# Reshaping a nanobody against a bacterial Smr/MutS family protein

The target, a bacterial Smr/MutS family protein: MVPEPIELEINGTLDLHMFHPKEVKSVVLEYIEAALEKDVFDLRIVHGKGVGNLRRTVHSVLKSHPAVVSFKLGGAGGGSWGATLVRISPPDSSRSD

The starting nanobody, numbered sequentially rather than by an antibody scheme: QVQLQESGGGLVQAGGSLRLSCAVSGIPAGTYYAYWYRQAPGKQRELVAIIDTDDDTDYADSAKGRFTISRDNTKNTVYLQMDNLKPEDTAVYYCNAYVKLIIYWGQGTQVTVSS

Here is the predicted structure of the unmutated complex.
Amino acid sequence: MVPEPIELEINGTLDLHMFHPKEVKSVVLEYIEAALEKDVFDLRIVHGKGVGNLRRTVHSVLKSHPAVVSFKLGGAGGGSWGATLVRISPPDSSRSD
Amino acid sequence: QVQLQESGGGLVQAGGSLRLSCAVSGIPAGTYYAYWYRQAPGKQRELVAIIDTDDDTDYADSAKGRFTISRDNTKNTVYLQMDNLKPEDTAVYYCNAYVKLIIYWGQGTQVTVSS
């Protein structure tokens, strides 16, 4: 019996624990694009606590991404240890007339 | 419509080899991450190998040095070459693909390694 495809919901939370480290950059980039399309501008990216390379990869992608306004490690308000809170905005929509 | 069709499983003696194939349709060649997973009865599914869109690979410790993942973009087909097979390699092997926030699965192909 063929398992059904698993489609990620664009609800603002991206949990990376089910992805292999090799695909993390692509997943983060694609999630941001999908979130912008759905006007979801506040994201929580769950990557795990500690010295894992996953957090480092996530932050590297976020630092260079044109749609990322700001990001910081999550805290008590985030509900999950080892998450990064991200604010995004469409890059072209930041222009004023 | 996306389809992943595995083939090449079967019964093989310990120390033997098999080559699994995963024919992919509905996704352009070279645009997806491909995986082989396996699941033995009563056990959790485990990753065996992954190949990314740049053809870089990684392997589970249990497969390293014995198994090789590859793909042929002209046939849109992903392979798993399995050498020096052991009875503990007995499982259903699944082809998976990741593209654009969706994970697709094949039906699986049975590999049975006799001692």
């Amino acid at each position: 019996m063929v398992p059904e495809p698993i489609e990620l919901e664009i609800n603002g939370t991206l949990d990376l624990h089910m992805f292999h480290p090799k695909e993390v950059k692509s997943v983060v980039l694609e999630y941001i694009e999908a979130a912008l399309e759905k006007d979801v501008f506040d994201l929580r990216i769950v990557h795990g606590k500690g010295v894992g390379n996953l957090r480092r990869t996530v932050h590297s992608v976020l630092k260079s991404h044109p749609a990322v306004v700001s990001f910081k490690l999550g805290g008590a308000g985030g509900g999950s240890w080892g998450a990064t809170l991200v604010r995004i905005s469409p890059p072209d929509s930041s222009r004023s007339d | 419509q996306v389809q992943l069709q595995e083939s090449g499983g079967g019964l093989v003696q310990a120390g033997g080899s098999l080559r699994l194939s995963c024919a992919v349709s509905g996704i352009p060649a070279g645009t997806y991450y491909a995986y082989w997973y396996r699941q033995a009865p009563g056990k959790q599914r485990e990753l065996v190998a992954i190949i990314d869109t740049d053809d870089d690979t990684d392997y589970a410790d249990s497969a390293k040095g014995r198994f090789t993942i590859s793909r042929d973009n002209t046939k849109n087909t992903v392979y798993l070459q399995m050498d020096n097979l052991k009875p503990e390699d007995t499982a259903v092997y699944y082809c998976n693909a990741y593209v654009k926030l969706i994970i697709y699965w094949g039906q699986g192909t049975q590999v049975t390694v006799s001692s």

All structures and effects on binding described here are computational predictions, not measurements.

## Around the target's Lys22 and Glu23

What happens when the nanobody takes Tyr35 to Leu in CDR1, Asp58 to Thr in CDR2 and Leu101 to Phe in CDR3?

Result: Computed binding goes down sharply. In the parent, the best design so far, Tyr35 hydrogen-bonds to the target's Glu23, and Asp58 to its His20. Leu101 lies against the target's Leu8, Glu30 and Tyr31 and forms a backbone hydrogen bond with that Leu8. The candidate cannot be placed reliably, so its contacts are unknown and no single substitution can be blamed.

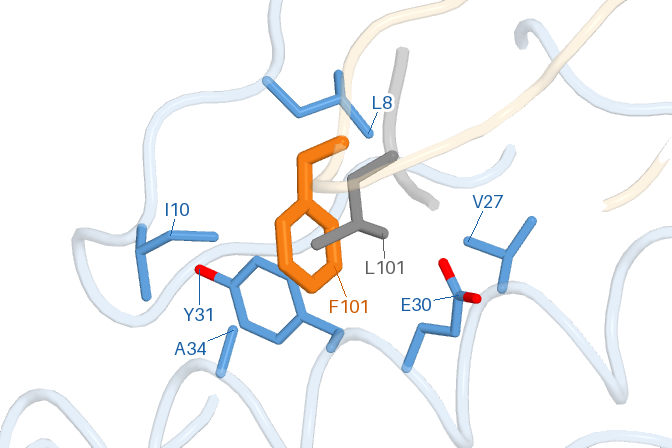
Leu101 to Phe near the target's Leu8, Glu30 and Tyr31, with the old side chain gray, the new one orange and target residues blue. Here and below, any dashes link polar atoms that lie close in one sampled model; the description keeps to bonds found in a majority of the models.

How does the parent respond to Thr57 to Asn and Asp58 to Glu, neighbors in CDR2?

Result: Computed binding is essentially unchanged, and the parent stays. Asn57, like threonine, only grazes the target's Lys22. Glu58 keeps aspartate's hydrogen bond to the target's His20 and its packing against His20 and Lys22, suggesting room for a longer acidic side chain.

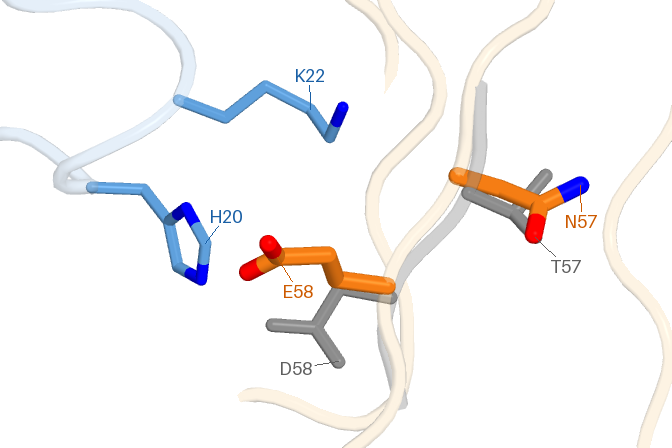
Asp58 to Glu and Thr57 to Asn, with the target's His20 and Lys22.

What about Tyr33 to His in CDR1, together with Ile50 to Leu in CDR2?

Result: The pair is predicted to diminish binding. The parent's Tyr33 rests on the target's Lys22, Glu23 and Ser26, hydrogen-bonding to the serine, while Ile50 meets the target's His20 and Lys22. Histidine is smaller and more polar than tyrosine, and leucine branches differently from isoleucine. Either could loosen the fit, though the candidate's position is too uncertain to tell.

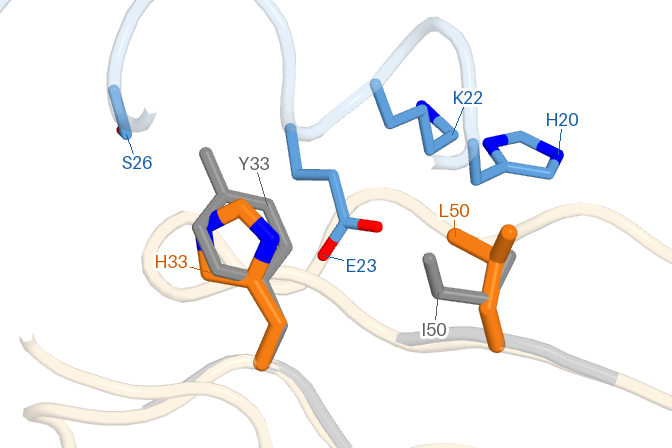
Tyr33 to His and Ile50 to Leu, laid onto the parent's pose beside the target's His20, Lys22, Glu23 and Ser26.

Suppose Tyr33 goes to Ser and, in CDR3, Tyr98 to Val?

Result: This is computed to be unfavorable. The parent's Tyr98 packs against the target's Phe19, Val27 and Glu30, and hydrogen-bonds to that glutamate. Valine cannot make this bond, and serine offers little of Tyr33's surface. No dependable arrangement emerges, plausibly because both rings are gone.

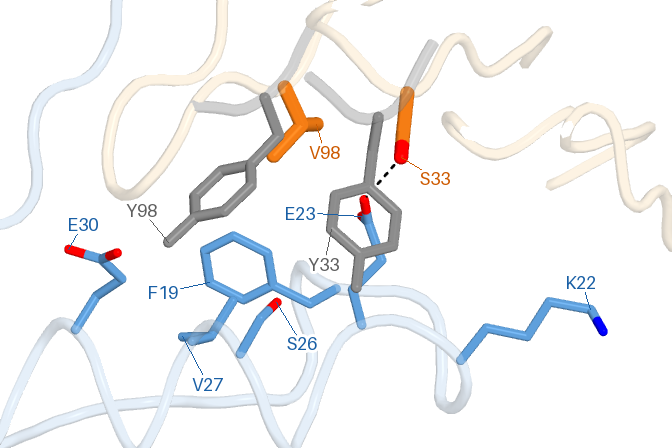
Tyr98 to Val and Tyr33 to Ser, with target residues including Phe19, Ser26, Val27 and Glu30.

How does Tyr33 to Phe fare alongside Ile102 to Glu in CDR3?

Result: Computed binding goes down. Phenylalanine lacks the hydroxyl for a hydrogen bond to the target's Ser26. Ile102 lies against the target's Glu7, so glutamate there would bring like charges together. Repulsion is a reasonable suspect, but the modelled complex is too uncertain to confirm it.

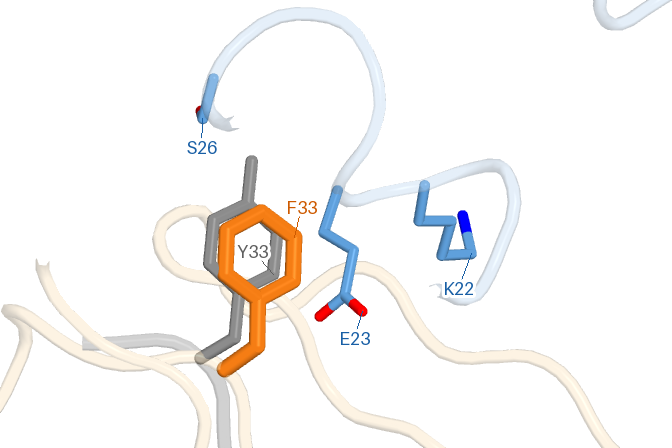
Tyr33 to Phe, with the target's Lys22, Glu23 and Ser26.

## CDR3 along the target's N-terminal stretch

What follows from Thr57 to Gln in CDR2 with Ile103 to Asn in CDR3?

Result: The candidate is predicted to diminish binding greatly, and it has no trustworthy docking position. The parent's Ile103 forms a backbone hydrogen bond with the target's Ile6, whereas Thr57 is peripheral. Asparagine has the same backbone groups but is polar and less inclined to an extended strand, which may weaken the pairing.

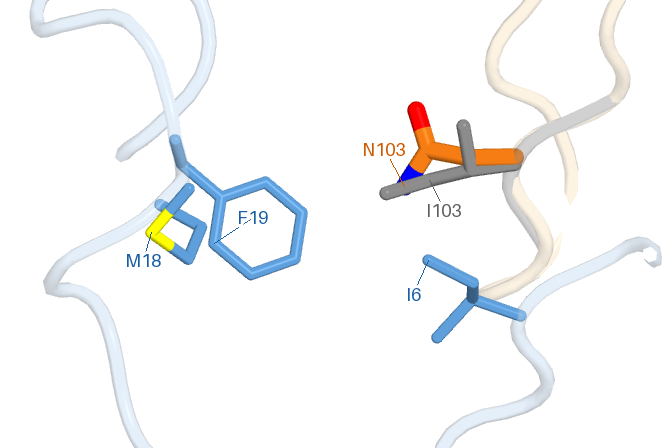
Ile103 to Asn, with the target's Ile6, Met18 and Phe19.

What if CDR3 takes both Tyr98 to Leu and Leu101 to Tyr?

Result: The exchange is computed to be strongly unfavorable, leaving the pose unresolved. Leu98 cannot hydrogen-bond to the target's Glu30 as tyrosine does, and Tyr101 must fit a larger ring between the target's Leu8 and Tyr31. These side chains appear not to be interchangeable.

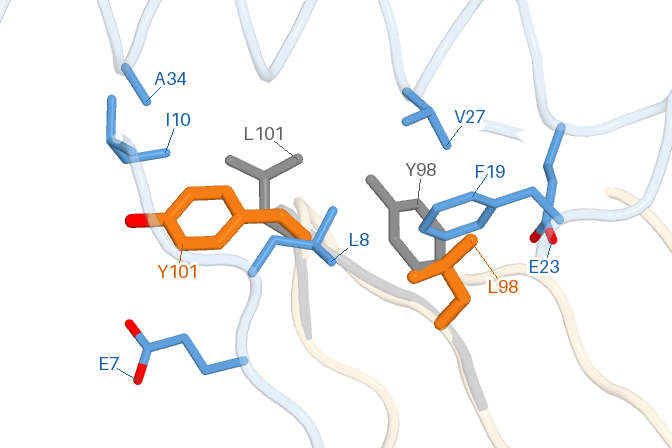
Leu101 to Tyr and Tyr98 to Leu, laid onto the parent's pose near target residues including Leu8, Phe19 and Val27.

Where do Asp58 to Pro and Tyr98 to Gly lead?

Result: Computed binding goes down steeply. Proline removes the acidic group that engages the target's His20 and constrains the backbone. Glycine leaves no side chain to cover the target's Phe19 and Val27. Either loss might explain why the candidate finds no convincing position.

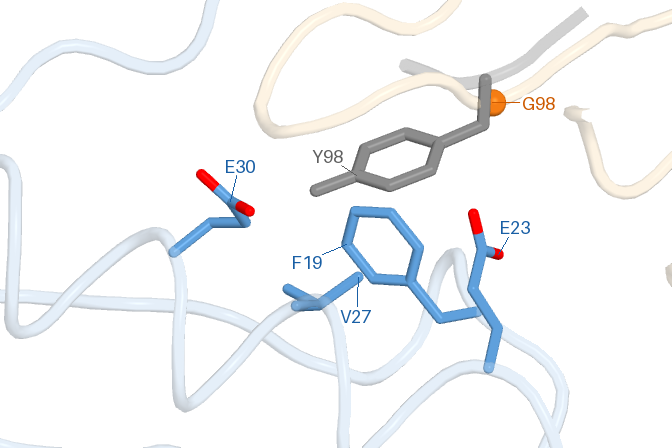
Tyr98 to Gly, with the target's Phe19, Glu23, Val27 and Glu30.

And Thr57 to Tyr, paired with Ile103 to Gly?

Result: These substitutions are predicted to diminish binding severely. The new contacts cannot be read, but glycine's flexibility could unsettle the backbone pairing with the target's Ile6. A bulky ring at position 57, where threonine just brushes the target's Lys22, may also contribute.

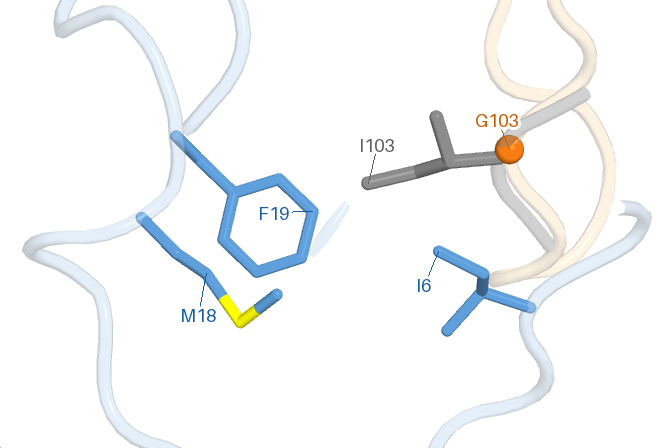
Ile103 to Gly, with the target's Ile6, Met18 and Phe19.

What is the effect of Tyr98 to Ser with Ile102 to Leu?

Result: Computed binding goes down by a wide margin, with no reliable pose. Leucine preserves the hydrophobic character of the residue beside the target's Glu7. Serine is the more drastic change: it keeps a hydroxyl but lacks both tyrosine's reach toward the target's Glu30 and its packing surface.

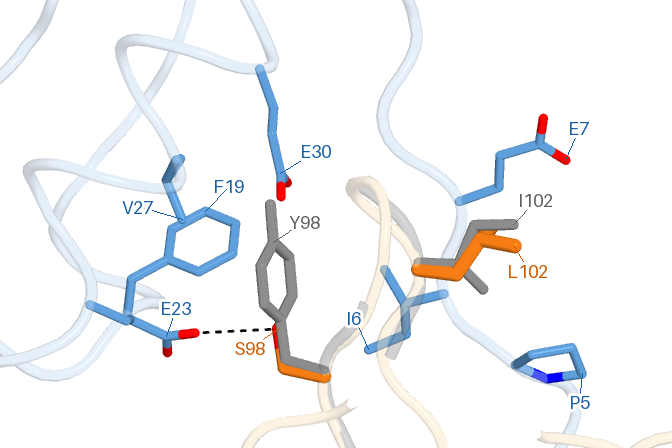
Tyr98 to Ser and Ile102 to Leu, with target residues including Glu7, Phe19, Val27 and Glu30.

How do Leu101 to Ser and Ile103 to Leu turn out?

Result: Together they are computed to be highly unfavorable, and the binder's placement becomes doubtful. In the parent these positions pair backbones with the target's Leu8 and Ile6, respectively. Serine gives up hydrophobic bulk, and leucine lacks isoleucine's strand-favoring branch near the backbone, so the pairing may depend on side-chain shape too.

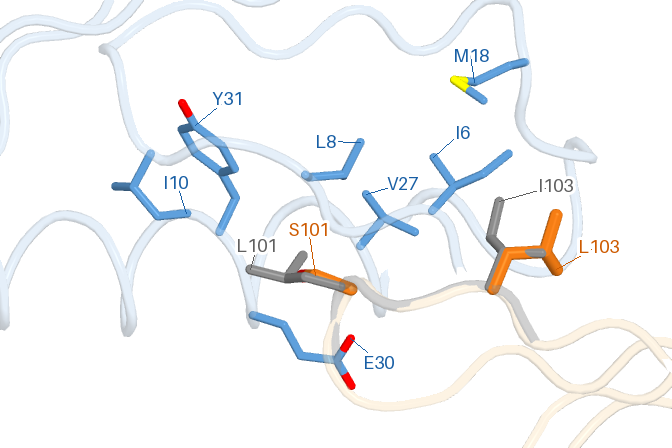
Leu101 to Ser and Ile103 to Leu, laid onto the parent's pose near target residues including Ile6, Leu8, Met18 and Tyr31.

## Side chains facing the target's helix

What comes of combining Tyr33 to Ala, Tyr98 to Ala and Leu101 to Tyr?

Result: The combination is predicted to diminish binding drastically. The alanines remove the rings that cover the target's helix from Lys22 to Glu30, while Tyr101 adds bulk where leucine meets the target's Tyr31. With no credible complex to inspect, these effects cannot be separated.

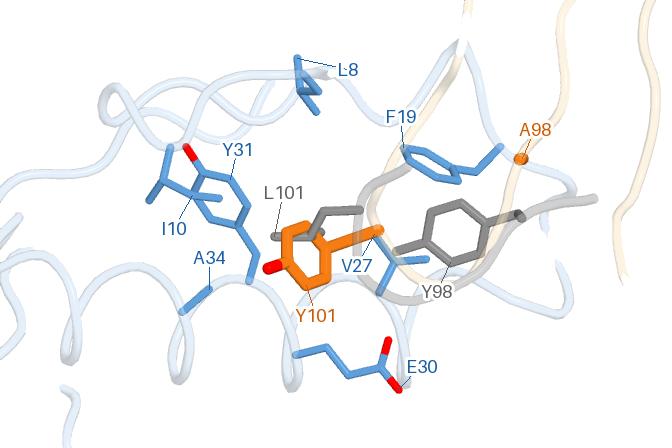
Leu101 to Tyr and Tyr98 to Ala, with target residues including Leu8, Phe19, Glu30 and Tyr31.

What do Tyr35 to His and Leu101 to Trp do?

Result: Computed binding goes down, and the orientation is uncertain. Histidine alters the residue that meets the target's Glu23, and tryptophan may be too large for leucine's place against the target's Leu8 and Tyr31.

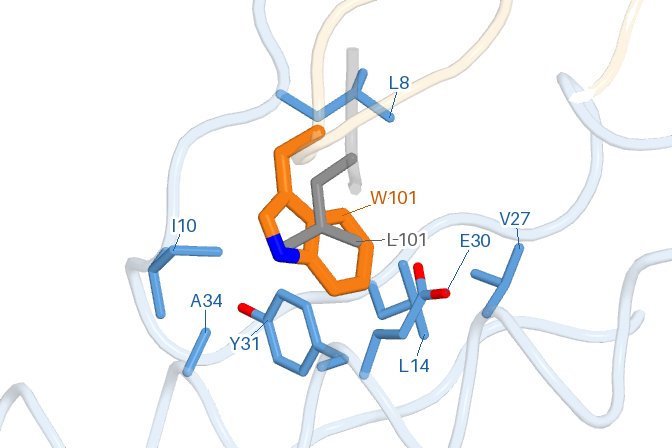
Leu101 to Trp, with target residues including Leu8, Ile10, Glu30 and Tyr31.

How about Tyr33 to Leu with Leu101 to Ile?

Result: This candidate is computed to be very unfavorable and cannot be positioned with confidence. Leu33 offers no flat ring to the target's Glu23 and Ser26. Ile101 keeps leucine's volume but shifts its branch, so shape may matter beside the target's Leu8, although the loss could come from position 33.

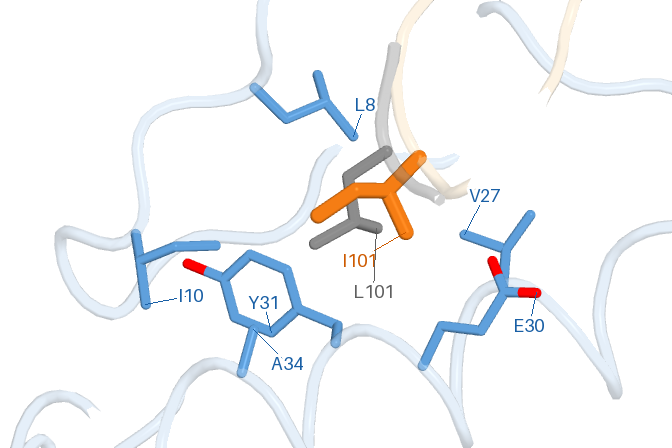
Leu101 to Ile, with target residues including Leu8, Val27, Glu30 and Tyr31.

What happens with Tyr33 to Phe, plus Lys100 to Arg and Ile102 to Val in CDR3?

Result: Computed binding goes up, and this candidate becomes the parent. Phe33 still covers the target's Lys22, Glu23 and Ser26 without the hydrogen bond. Arg100, like lysine, only skims the target's Glu30, and Val102 keeps the contact with its Glu7. These contacts do not explain the gain. Since Phe33 is tolerated here, Glu102 looks the likelier cause of the earlier loss.

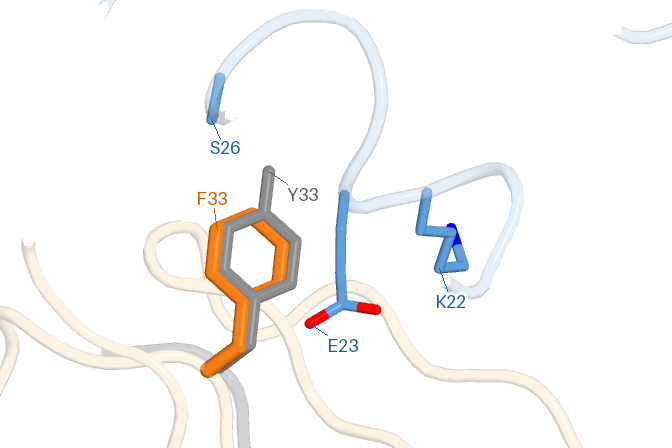
Tyr33 to Phe, with the target's Lys22, Glu23 and Ser26.

On this parent, what do Tyr98 to Leu and Leu101 to Phe bring?

Result: They are predicted to diminish binding heavily, with no settled pose. Leu98 forfeits the hydrogen bond to the target's Glu30 and the ring against its Phe19 and Val27, while Phe101 may crowd the target's Leu8 and Tyr31. This echoes the earlier exchange at these positions.

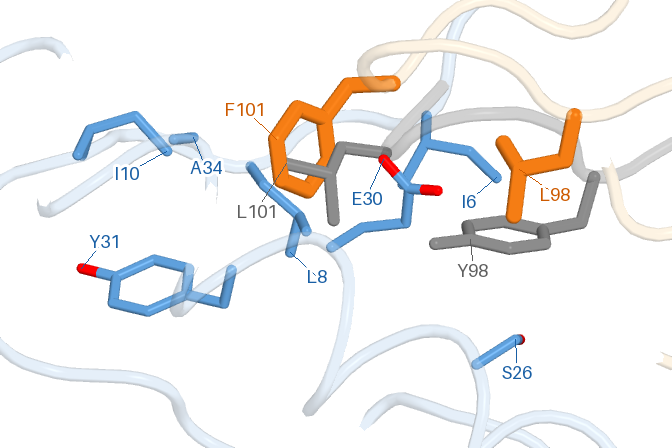
Leu101 to Phe and Tyr98 to Leu, with target residues including Leu8, Ser26, Glu30 and Tyr31.

## Positions 35 and 57

How does the parent take Tyr35 to Leu together with Thr57 to Leu?

Result: The pair is predicted to boost binding greatly and is carried forward. Leu35 gives up the hydrogen bond to the target's Glu23 but still packs against it, and Leu57 remains at the fringe of the target's Lys22. Elsewhere, Ile50 now reaches the target's Glu23, and Ile103 its Met18. A smaller residue at 35 may let the surfaces settle closer, though its effect is not isolated. Leu35 also appeared in the first candidate, whose loss now seems more likely due to Thr58 or Phe101.

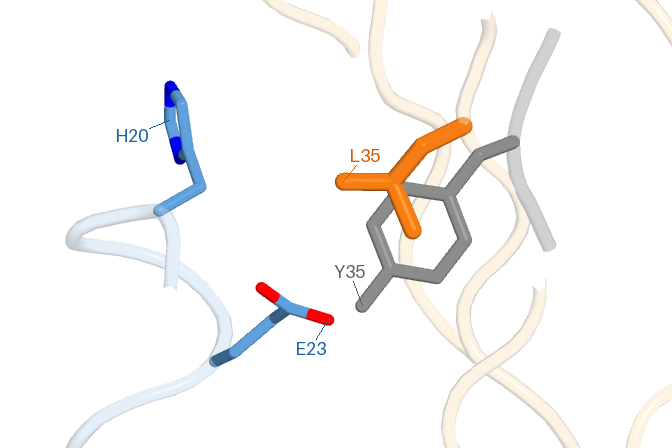
Tyr35 to Leu, with the target's His20 and Glu23.

What follows from Leu35 to Tyr, Leu57 to Pro and, in CDR3, Val99 to His?

Result: Computed binding goes down markedly, so the parent is kept. Tyr35 regains its hydrogen bond to the target's Glu23 and Phe33 picks up the target's Lys22, but Ile50 loses its contact with Glu23. Pro57 stays marginal, and neither valine nor histidine at 99 holds a steady target contact. This fits a preference for leucine at 35, but Pro57 or His99 could also disturb the binder's own structure.

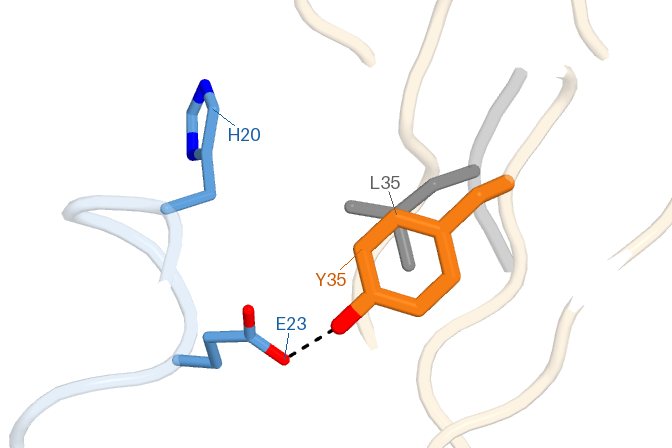
Leu35 to Tyr, with the target's His20 and Glu23.

## What the target asks of a binder

The best design carries Tyr33 to Phe, Tyr35 to Leu, Thr57 to Leu, Lys100 to Arg and Ile102 to Val. Its computed binding is far above that of the start, and its interface is predicted with confidence.

Its sequence: QVQLQESGGGLVQAGGSLRLSCAVSGIPAGTYFALWYRQAPGKQRELVAIIDTDDDLDYADSAKGRFTISRDNTKNTVYLQMDNLKPEDTAVYYCNAYVRLVIYWGQGTQVTVSS

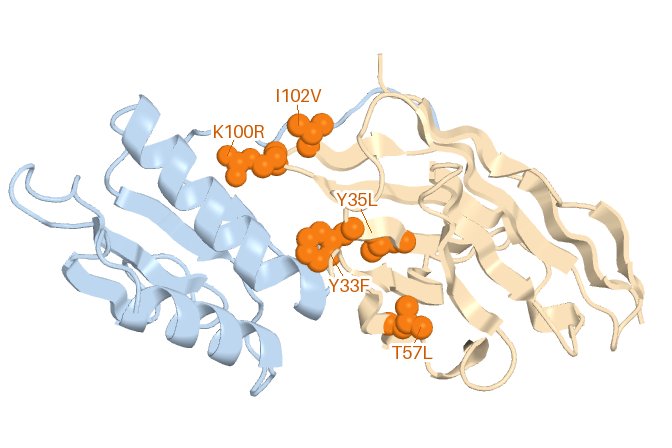
The final complex, with the target pale blue, the binder pale orange and side chains that differ from the start as orange spheres.

In CDR3, the predictions favor Leu101 and Ile103, which pair backbones with the target's Leu8 and Ile6. Leu101 also packs against the target's Glu30 and Tyr31, and Ile103 against its Met18 and Phe19. Tyr98 supplies a ring for the target's Phe19 and Val27 and a hydroxyl for its Glu30. Every candidate altering any of these three positions fares worse, though always with other substitutions present. In the final model, positively charged Arg100 forms salt bridges with the target's Glu30 and Glu33, while Val102 and Tyr104 rest on its Glu7 and Pro5.

Across the rest of the interface, the predictions favor a benzene ring at 33 against the target's Glu23 and Ser26, compact hydrophobic residues at 35 and 50 around its Glu23, and an acidic residue at 58 for its His20, which framework Leu47 also touches. They argue against shrinking the rings at 33 and 98, reshaping 101 or 103, or placing a negative charge at 102. The hydrogen bonds from the starting Tyr33 and Tyr35 appear dispensable, provided the packing is kept.